Target, prefoldin subunit beta from Methanomicrobium (possibly one domain of it): MSKKTIIEINEKITNLREQLAGSLMSAEKEYRIRFEISDLQYESLQMQINDLHQKLESNQNKILKPPRNENNKSINCKRAIKDFYKQIEHLEMEQQTRIMNTDKERELIEKIKELRLKIQEQEDYLEKQKNIHMQKIK
Starting minibinder, 67 residues: SKFLKLLKKAKSSGSSDDVFDAMDAITSSLSKQISELRKNPDSDEAFKKFMKLYKELKEIWKEFRKL

Predicted structure:
Amino acid sequence: MSKKTIIEINEKITNLREQLAGSLMSAEKEYRIRFEISDLQYESLQMQINDLHQKLESNQNKILKPPRNENNKSINCKRAIKDFYKQIEHLEMEQQTRIMNTDKERELIEKIKELRLKIQEQEDYLEKQKNIHMQKIK
Amino acid sequence: SKFLKLLKKAKSSGSSDDVFDAMDAITSSLSKQISELRKNPDSDEAFKKFMKLYKELKEIWKEFRKL
Repeated sequence: MSKKTIIEINEKITNLREQLAGSLMSAEKEYRIRFEISDLQYESLQMQINDLHQKLESNQNKILKPPRNENNKSINCKRAIKDFYKQIEHLEMEQQTRIMNTDKERELIEKIKELRLKIQEQEDYLEKQKNIHMQKIK
Repeated sequence: SKFLKLLKKAKSSGSSDDVFDAMDAITSSLSKQISELRKNPDSDEAFKKFMKLYKELKEIWKEFRKL
């Protein structure tokens, strides 16, 4: 998919560079050709980065697994909080770096908000357990 | 970033040749970094470097398009 398009862009860049090397031309024409080369280079880099991002995003989904074990609620809460923070870090990096429309950006913001609420729930549970323990010591 | 500073310095010179030379150097460096990421696309290190590159590319082109 993207390899065909990238090959076409690179061929056009090569042709434009041959025009620069092989012809006497006005400064205006030289400027336009060099500007077009820069635009094509940006488009090629953006396509390559987007392709890598899609591959990395797929692998990140496989890595981000919820905790399985529920035998010790306090330990499981701490593990869940750690996993939720890792998920937020990934989503915030994606939000800051990926070119996306407003609807996809809102989806990411809502997912981050949900994860922060889940973290708060786990932190509230841990705080309640600390308060119960402190009452027993007093 | 170093790349954004290089582009801004080239723009302040008033020479379009300096701007295009800066863009060629930046593009060559980014292409090399992307090529390195392709060799190990599944590592955590690659993911972090990719996110940094994506941010840099977006900022550089935004500045270039102000021409």

Prefoldin is a chaperone that passes unfolded proteins to a chaperonin. No binding was measured here: the structures and the effects described are all output of a structure prediction model.

The site on the target is helical and lies between Tyr31 and Gln60. Its greasy residues include Phe35, Leu45, Ile49, Leu52 and Leu56. Among them sit the aromatic Tyr31 and Tyr42, the polar Gln41, Gln46 and Gln48, and the charged Arg34, Asp39 and Glu43. The starting binder covers this surface with its second and third helices. Each variant below is built on the incumbent, the best design so far, and its mutations are kept only if it becomes the new incumbent.

## Variant 1: Asp24 and Leu37

This variant has proline in place of Asp24 and phenylalanine in place of Leu37, both in the binder's helix 2. In the starting design, Asp24 makes only slight contact with the target's Arg34 and Gln41, while Leu37 rests against Leu52. Predicted binding is weaker, and the incumbent stays. The model gives no trustworthy placement for either new residue, so the contacts explain little. Proline fits poorly inside a helix, which may contribute.

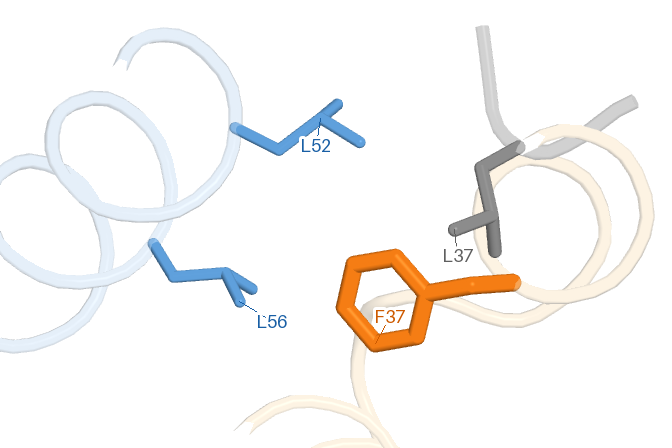
Phenylalanine in place of Leu37 near the target's Leu52 and Leu56, with the old side chain in gray, the new one in orange and target residues in blue. The close-ups each come from a single predicted structure, whose polar contacts are dashed; the text follows the consensus of the predictions, so the two can differ.

## Variant 2: Ser16 and Phe20

Here leucine takes the place of Ser16 and arginine the place of Phe20, both in helix 2. Ser16 sits against the target's Tyr31, and Phe20 fills a patch formed by Tyr31, Arg34 and Phe35. Predicted affinity falls by a large margin, so neither mutation is kept. The new side chains have no reliable pose. Arginine probably suits this patch badly, since it puts a positive charge near the target's Arg34.

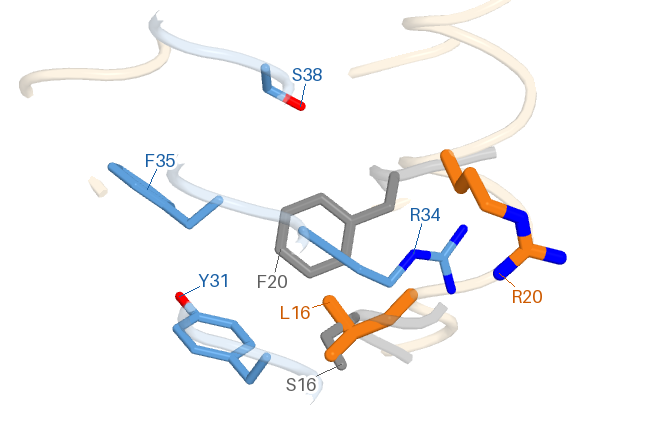
Arginine in place of Phe20 and leucine in place of Ser16, near the target's Tyr31, Arg34, Phe35 and Ser38.

## Variant 3: Phe20 and Phe47

Tryptophan now stands in place of Phe20, and valine in place of Phe47 in helix 3. Phe20 touches the target's Tyr31, Arg34 and Phe35; Phe47 touches Leu56 and His90. By the model, this variant is less likely to bind than the incumbent, which remains the starting design. Neither replacement is placed with confidence. Tryptophan may be too bulky for the first site and valine too small for the second, but the pair cannot be separated.

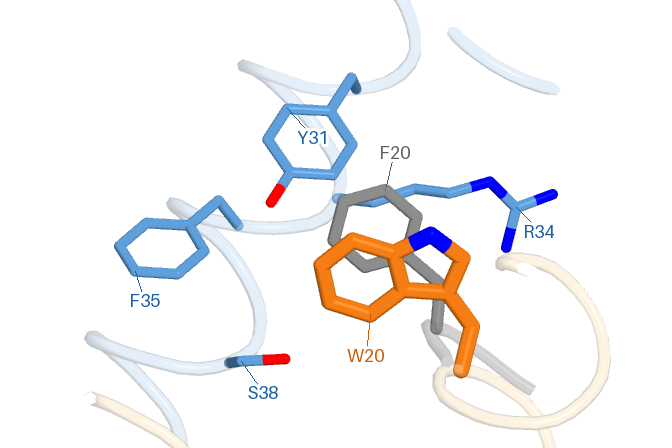
Tryptophan in place of Phe20, near the target's Tyr31, Arg34, Phe35 and Ser38.

## Variant 4: Leu37 and Phe50

Both mutations introduce tryptophan, in place of Leu37 in helix 2 and Phe50 in helix 3. Leu37 contacts the target's Leu52, and Phe50 contacts Ile49, Leu52, His53 and Leu56. Predicted binding is essentially unchanged, and the incumbent stays. Trp37 has no lasting contact with the target, and Trp50 keeps only Ile49 and His53. Why these losses carry no visible cost is not clear from the contacts.

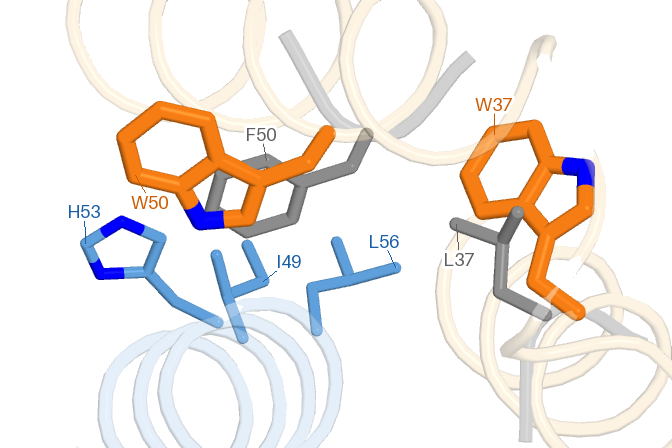
Tryptophan in place of Phe50 and of Leu37, near the target's Ile49, His53 and Leu56.

## Variant 5: Ile34 and Leu37

Two greasy residues of helix 2 become polar, with glutamate in place of Ile34 and glutamine in place of Leu37. Ile34 lies against the target's Gln48 and Ile49, and Leu37 against Leu52. The variant is far inferior by the score and is set aside. Its side chains cannot be placed reliably. A likely reason is that a charged and a polar group now face the greasy Ile49 and Leu52.

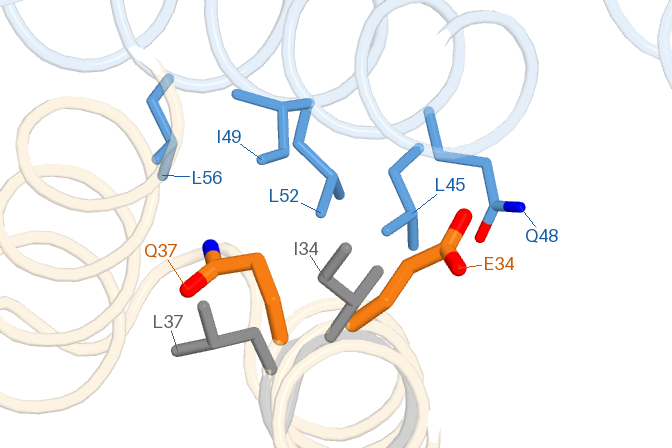
Glutamate in place of Ile34 and glutamine in place of Leu37, near the target's Leu45, Gln48, Ile49, Leu52 and Leu56.

## Variant 6: Asp42 and Phe50

Asparagine replaces Asp42, in the loop between helices 2 and 3, and tyrosine replaces Phe50. Asp42 hydrogen-bonds to the target's Asn59; Phe50 has its four contacts with Ile49, Leu52, His53 and Leu56. The model sees no real difference from the incumbent, which is retained. Asn42 keeps the bond to Asn59. Tyr50 loses Leu52 but gains a hydrogen bond to His53, an exchange that may balance out.

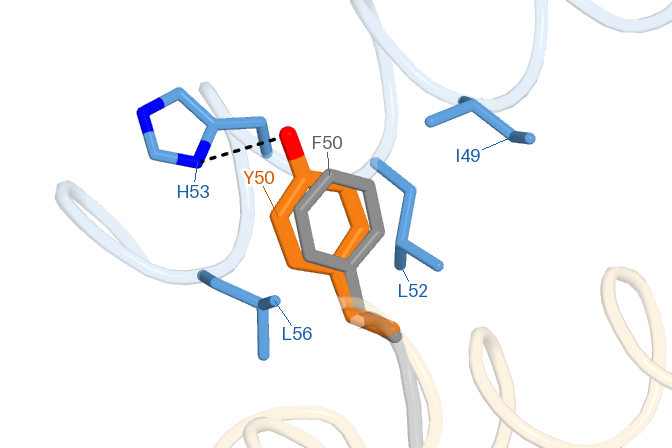
Tyrosine in place of Phe50, near the target's Ile49, Leu52, His53 and Leu56.

## Variant 7: Leu57 and Trp61

In helix 3, phenylalanine goes in place of Leu57 and tyrosine in place of Trp61. Leu57 touches the target's Tyr42, Leu45, Gln46 and Ile49, and Trp61 touches Ser38, Asp39 and Tyr42. Predicted affinity neither rises nor falls noticeably, so the incumbent holds. Phe57 keeps all four contacts of Leu57, while the smaller Tyr61 keeps only Tyr42.

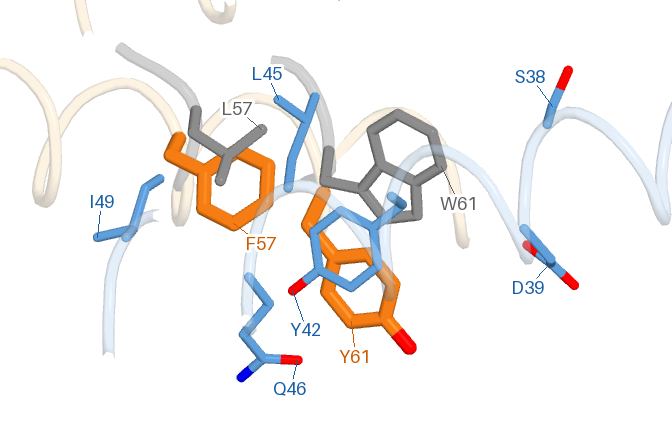
Phenylalanine in place of Leu57 and tyrosine in place of Trp61, near the target's Ser38, Asp39, Tyr42, Leu45, Gln46 and Ile49.

## Variant 8: Arg38 and Trp61

Alanine stands in place of Arg38, near the end of helix 2, and arginine in place of Trp61. Arg38 only grazes the target's Gln48 and Leu52; Trp61 rests on Ser38, Asp39 and Tyr42. Predicted binding is stronger, and this variant becomes the new incumbent, carrying both mutations forward. Arg61 touches only Tyr42, while the binder's Asp24 gains a hydrogen bond to Gln41. A positive charge close to the acidic Asp39 may help, although no salt bridge appears in this model.

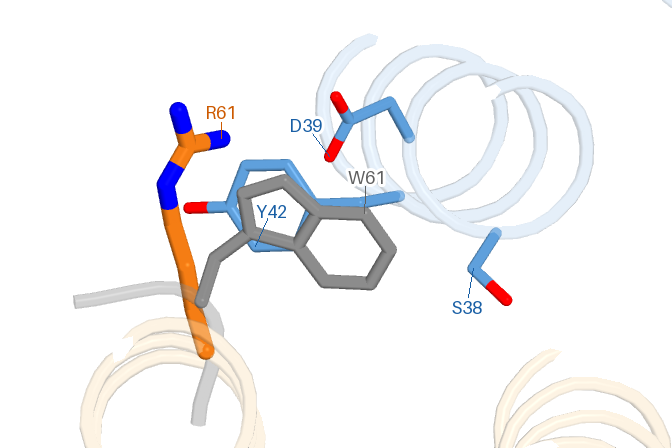
Arginine in place of Trp61, near the target's Ser38, Asp39 and Tyr42.

## Variant 9: Tyr54 and Arg61

Arginine replaces Tyr54, and tyrosine replaces the newly adopted Arg61. Tyr54 touches the target's Ile49 and Thr97 and hydrogen-bonds to the backbone of Thr97; Arg61 touches Tyr42. The variant is rated about level with the incumbent and is not adopted. Arg54 keeps Ile49 alone. Tyr61 contacts Asp39 and Tyr42, with a hydrogen bond to Asp39, and Asp24 forms a salt bridge with Arg34. Those gains may offset the lost contacts, which include those of Phe47 and Met51 with Met93.

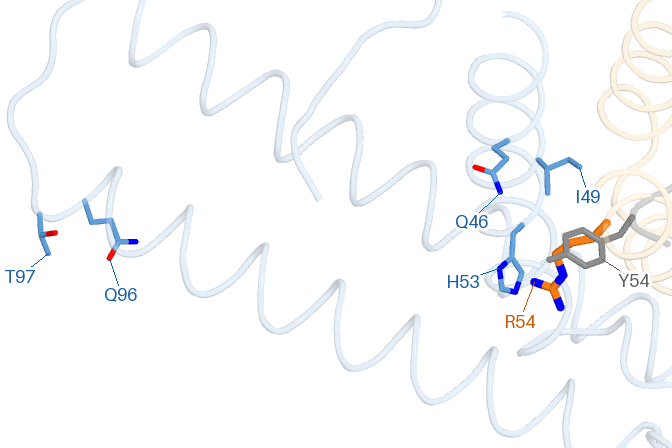
Arginine in place of Tyr54, near the target's Gln46, Ile49, His53, Gln96 and Thr97.

## Variant 10: Asp24 and Leu57

Glutamine takes the place of Asp24, and lysine the place of Leu57. In the incumbent, Asp24 has a salt bridge with the target's Arg17 and a hydrogen bond to Gln41, while Leu57 lies on Tyr42, Leu45 and Ile49. The mutations are together predicted to diminish binding greatly, and both are dropped. Gln24, which has no charge, cannot form the salt bridge and only skims Arg17 and Gln41. Lys57 keeps its neighbors and adds hydrogen bonds to Tyr42 and Gln46, so the contacts do not fully explain so large a drop.

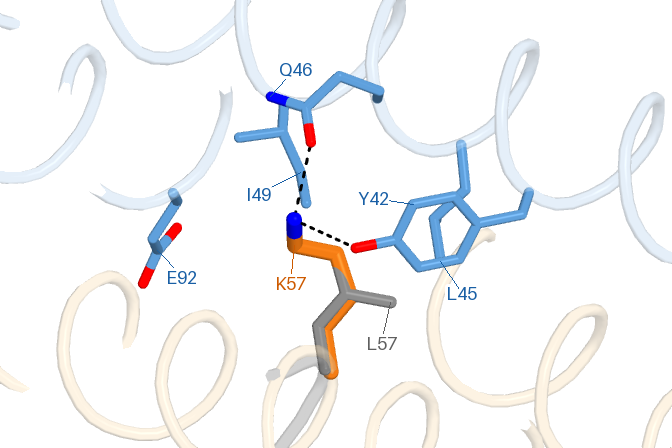
Lysine in place of Leu57, near the target's Tyr42, Leu45, Gln46, Ile49 and Glu92.

## Variant 11: Ser31 and Phe50

Aspartate is placed at Ser31 in helix 2, and arginine at Phe50. Ser31 hydrogen-bonds to the target's Gln48. Phe50 is surrounded by Ile49, Leu52, His53, Leu56 and Met93. Predicted affinity falls, and the incumbent is unchanged. Asp31 loses its hydrogen bond, Arg50 loses Ile49 and His53, and Asp24 loses its bonds to Arg17 and Gln41. A charged side chain is probably a poor match for the greasy surroundings of position 50.

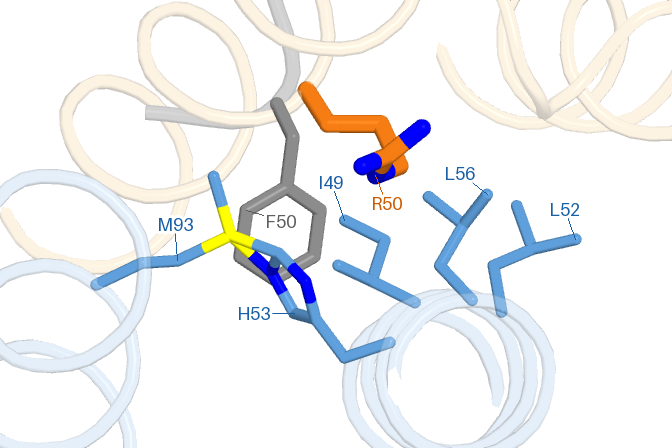
Arginine in place of Phe50, near the target's Ile49, Leu52, His53, Leu56 and Met93.

## Variant 12: Thr27 and Phe47

Serine replaces Thr27 in helix 2, and methionine replaces Phe47 in helix 3. Thr27 touches the target's Gln41 and Leu45; Phe47 leans on Glu89, His90 and Met93. The variant is superior by the score and becomes the incumbent, so Ser27 and Met47 are carried forward. Ser27 hydrogen-bonds to Gln41, and Met47 moves to Leu56, a greasy partner that may suit it well. Ile34 also reaches Leu52. Which mutation matters more is unknown.

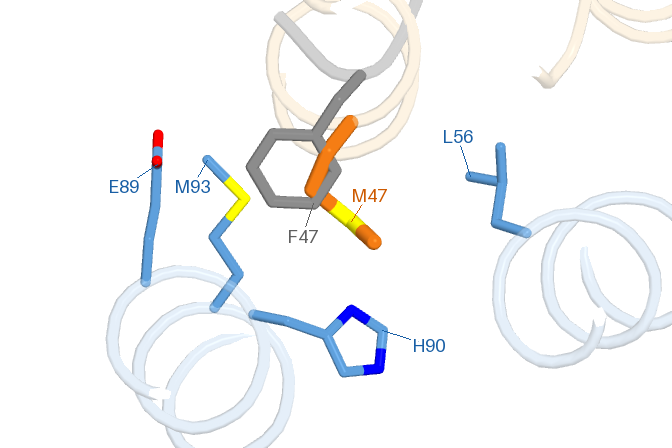
Methionine in place of Phe47, near the target's Leu56, Glu89, His90 and Met93.

## Variant 13: Met23 and Asp42

Tryptophan is put in place of Met23 in helix 2, and asparagine again in place of Asp42. Met23 has only faint contact with the target's Ser38 and Gln41, as Asp42 has with Asn59. Predicted binding barely moves, and the incumbent stays. Trp23 covers Ser38, Gln41 and Tyr42 and hydrogen-bonds to Gln41, while Asn42 bonds to Asn59. Against this, Asp24 loses its salt bridge with Arg17, and Ser27 and Leu57 each lose a contact, which may cancel the gains.

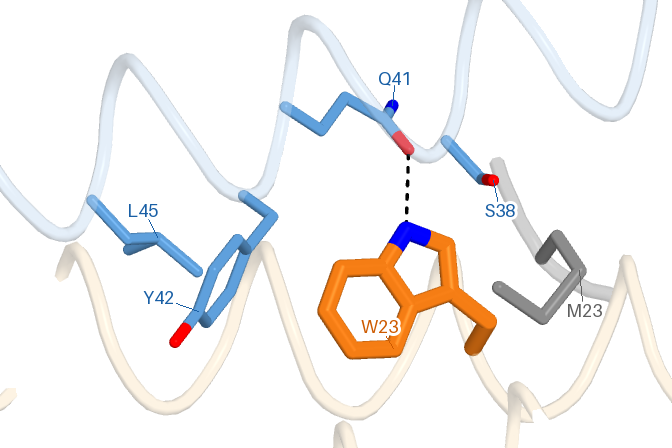
Tryptophan in place of Met23, near the target's Ser38, Gln41, Tyr42 and Leu45.

## Variant 14: Leu57 and Phe64

Isoleucine replaces both Leu57 and Phe64 in helix 3. Leu57 contacts the target's Tyr42, Leu45, Gln46 and Ile49, and Phe64 contacts Phe35 and Ser38. The model rates the variant less likely to bind, and it is not adopted. Ile57 loses Tyr42, and Ile64 exchanges Ser38 for Tyr42. Salt bridges from Asp21 to Arg34 and from Asp24 to Arg17 also vanish. At position 64, the loss of an aromatic ring beside Phe35 may matter.

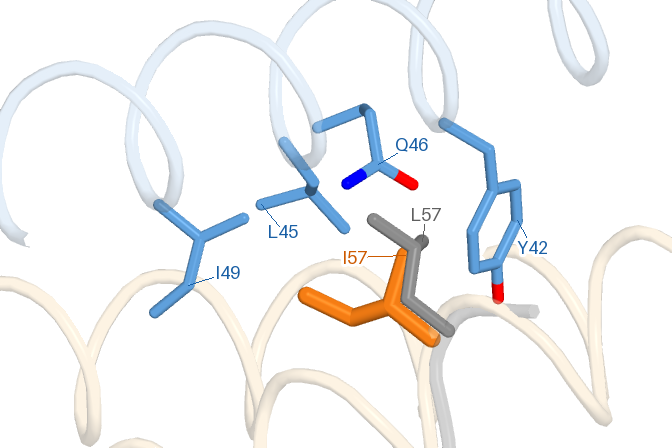
Isoleucine in place of Leu57, near the target's Tyr42, Leu45, Gln46 and Ile49.

## Variant 15: Phe50 and Leu57

Tryptophan takes the place of Phe50, and threonine the place of Leu57. Phe50 touches the target's Ile49, Leu52, His53 and Leu56; Leu57 touches Tyr42, Leu45, Gln46 and Ile49. Together the mutations are predicted to boost binding, and both enter the new incumbent. Trp50 keeps all four partners, and its side chain adds a hydrogen bond to the backbone of Ile49, a plausible source of the gain. Thr57 keeps only Ile49. The backbones of Met23 and Ser27 now hydrogen-bond to Tyr42, although Asp21 and Asp24 lose their polar contacts.

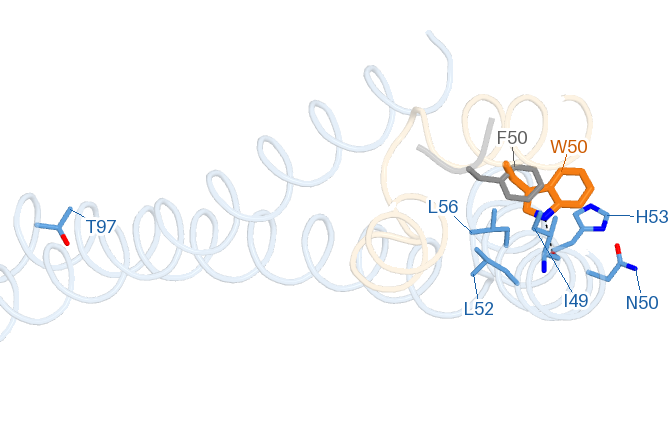
Tryptophan in place of Phe50, near the target's Ile49, Asn50, Leu52, His53, Leu56 and Thr97.

## Variant 16: Ser31 and Lys58

Threonine replaces Ser31, and glutamate replaces Lys58 in helix 3. Both old residues sit at the margin, Ser31 beside the target's Leu45 and Lys58 beside Gln46, with little contact. The variant scores level with the incumbent, which is kept. The new residues touch the same neighbors just as lightly, and this probably explains the small effect. Leu53 also comes to rest on Ile49.

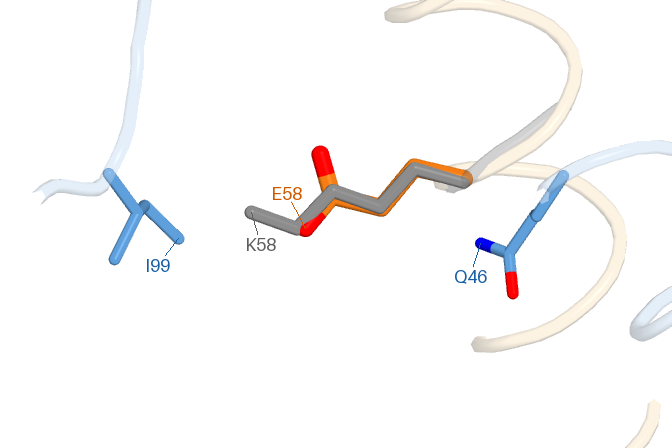
Glutamate in place of Lys58, near the target's Gln46 and Ile99.

## Variant 17: Asp17 and Trp50

Phenylalanine replaces Asp17 in helix 2, and tyrosine replaces Trp50. Asp17 forms a salt bridge with the target's Arg34. Trp50 holds Ile49, Leu52, His53 and Leu56 and bonds to the backbone of Ile49. Predicted binding is weaker, and the incumbent survives. Phe17 lies against Glu30 and Arg34 but has no charge to pair with Arg34. Tyr50 loses Leu52 and the backbone bond, though it gains a hydrogen bond to His53. Either change could be responsible.

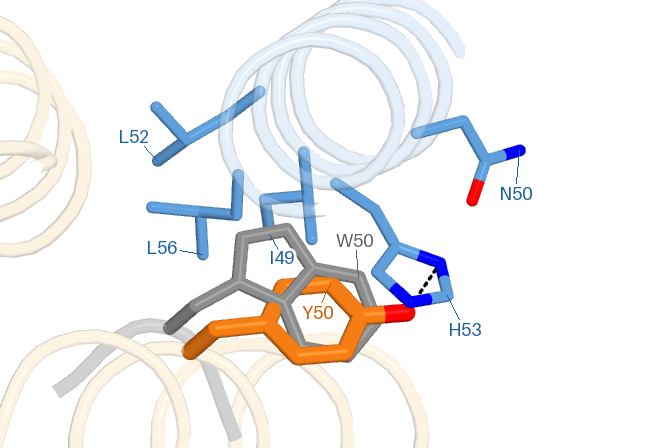
Tyrosine in place of Trp50, near the target's Ile49, Asn50, Leu52, His53 and Leu56.

## Variant 18: Lys58 and Arg61

Glutamate again replaces Lys58, this time with tyrosine in place of Arg61. Lys58 grazes the target's Gln46. Arg61 now has salt bridges with Asp39 and Glu43, a hydrogen bond to Gln46 and contact with Tyr42. Predicted affinity falls, so both mutations are rejected. Tyr61 keeps Tyr42 and a hydrogen bond to Asp39, but being uncharged it cannot replace the salt bridges, a likely part of the loss. The backbone bonds from Met23 and Ser27 to Tyr42 also disappear.

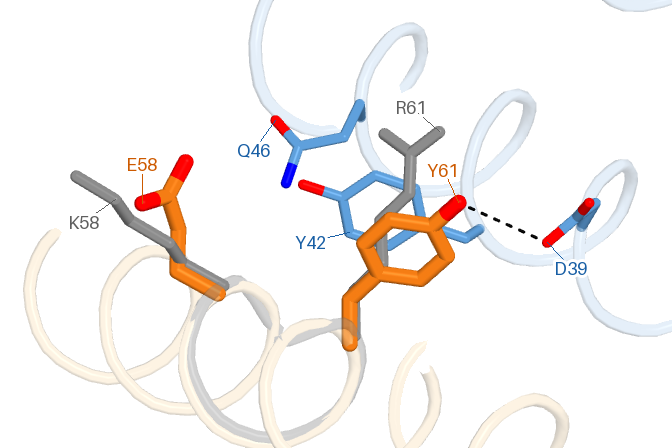
Tyrosine in place of Arg61 and glutamate in place of Lys58, near the target's Asp39, Tyr42 and Gln46.

## The final design

The best design overall is the incumbent set by variant 15, which is predicted to bind far better than the starting design. It carries Ser27, Ala38, Met47, Trp50, Thr57 and Arg61.

Final design: SKFLKLLKKAKSSGSSDDVFDAMDAISSSLSKQISELAKNPDSDEAMKKWMKLYKETKEIRKEFRKL

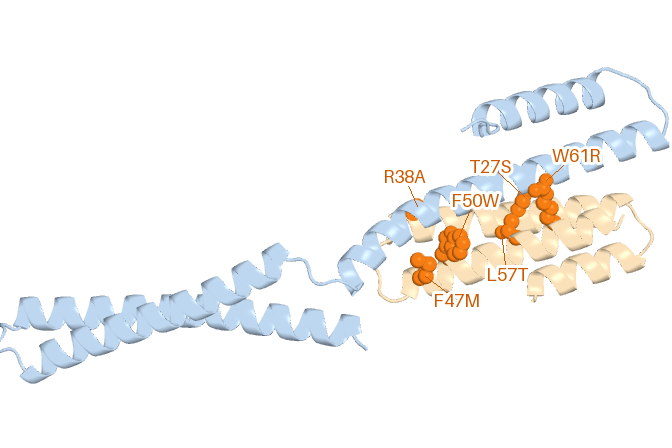
The whole final complex, with the target in pale blue, the binder in pale orange and the side chains that differ from the start as orange spheres.

## What this target wants from a binder

The predictions favor a greasy core facing Leu45, Ile49, Leu52 and Leu56. In the final design, Leu30, Ile34 and Leu37 supply it from helix 2, and Met47, Trp50 and Tyr54 from helix 3. Position 50 favors an aromatic side chain: tryptophan is part of one improvement, while arginine appears only in a weaker variant. Charge at position 34 is best avoided, although glutamate was tried there only alongside a change at Leu37.

At the other end, Phe20 suits Tyr31 and Phe35. Both of its replacements, arginine and tryptophan, come in weaker variants, each with a second mutation. Phe64 also seems worth keeping, on the evidence of one paired change.

Around this core, charge should be matched. Asp17 pairs with the target's Arg34, and Arg61 pairs with Asp39 and Glu43. Tyrosine at position 61 ranges from neutral to harmful, depending on the design and its partner mutation.

Position 57 follows no simple rule: threonine appears in an improvement, phenylalanine is neutral, and isoleucine and lysine appear in weaker variants. Positions 31, 42 and 58 offer little leverage, since threonine, asparagine and glutamate there each appear in a variant that changes almost nothing. Nearly every lesson rests on paired mutations, so single changes would be the natural next test.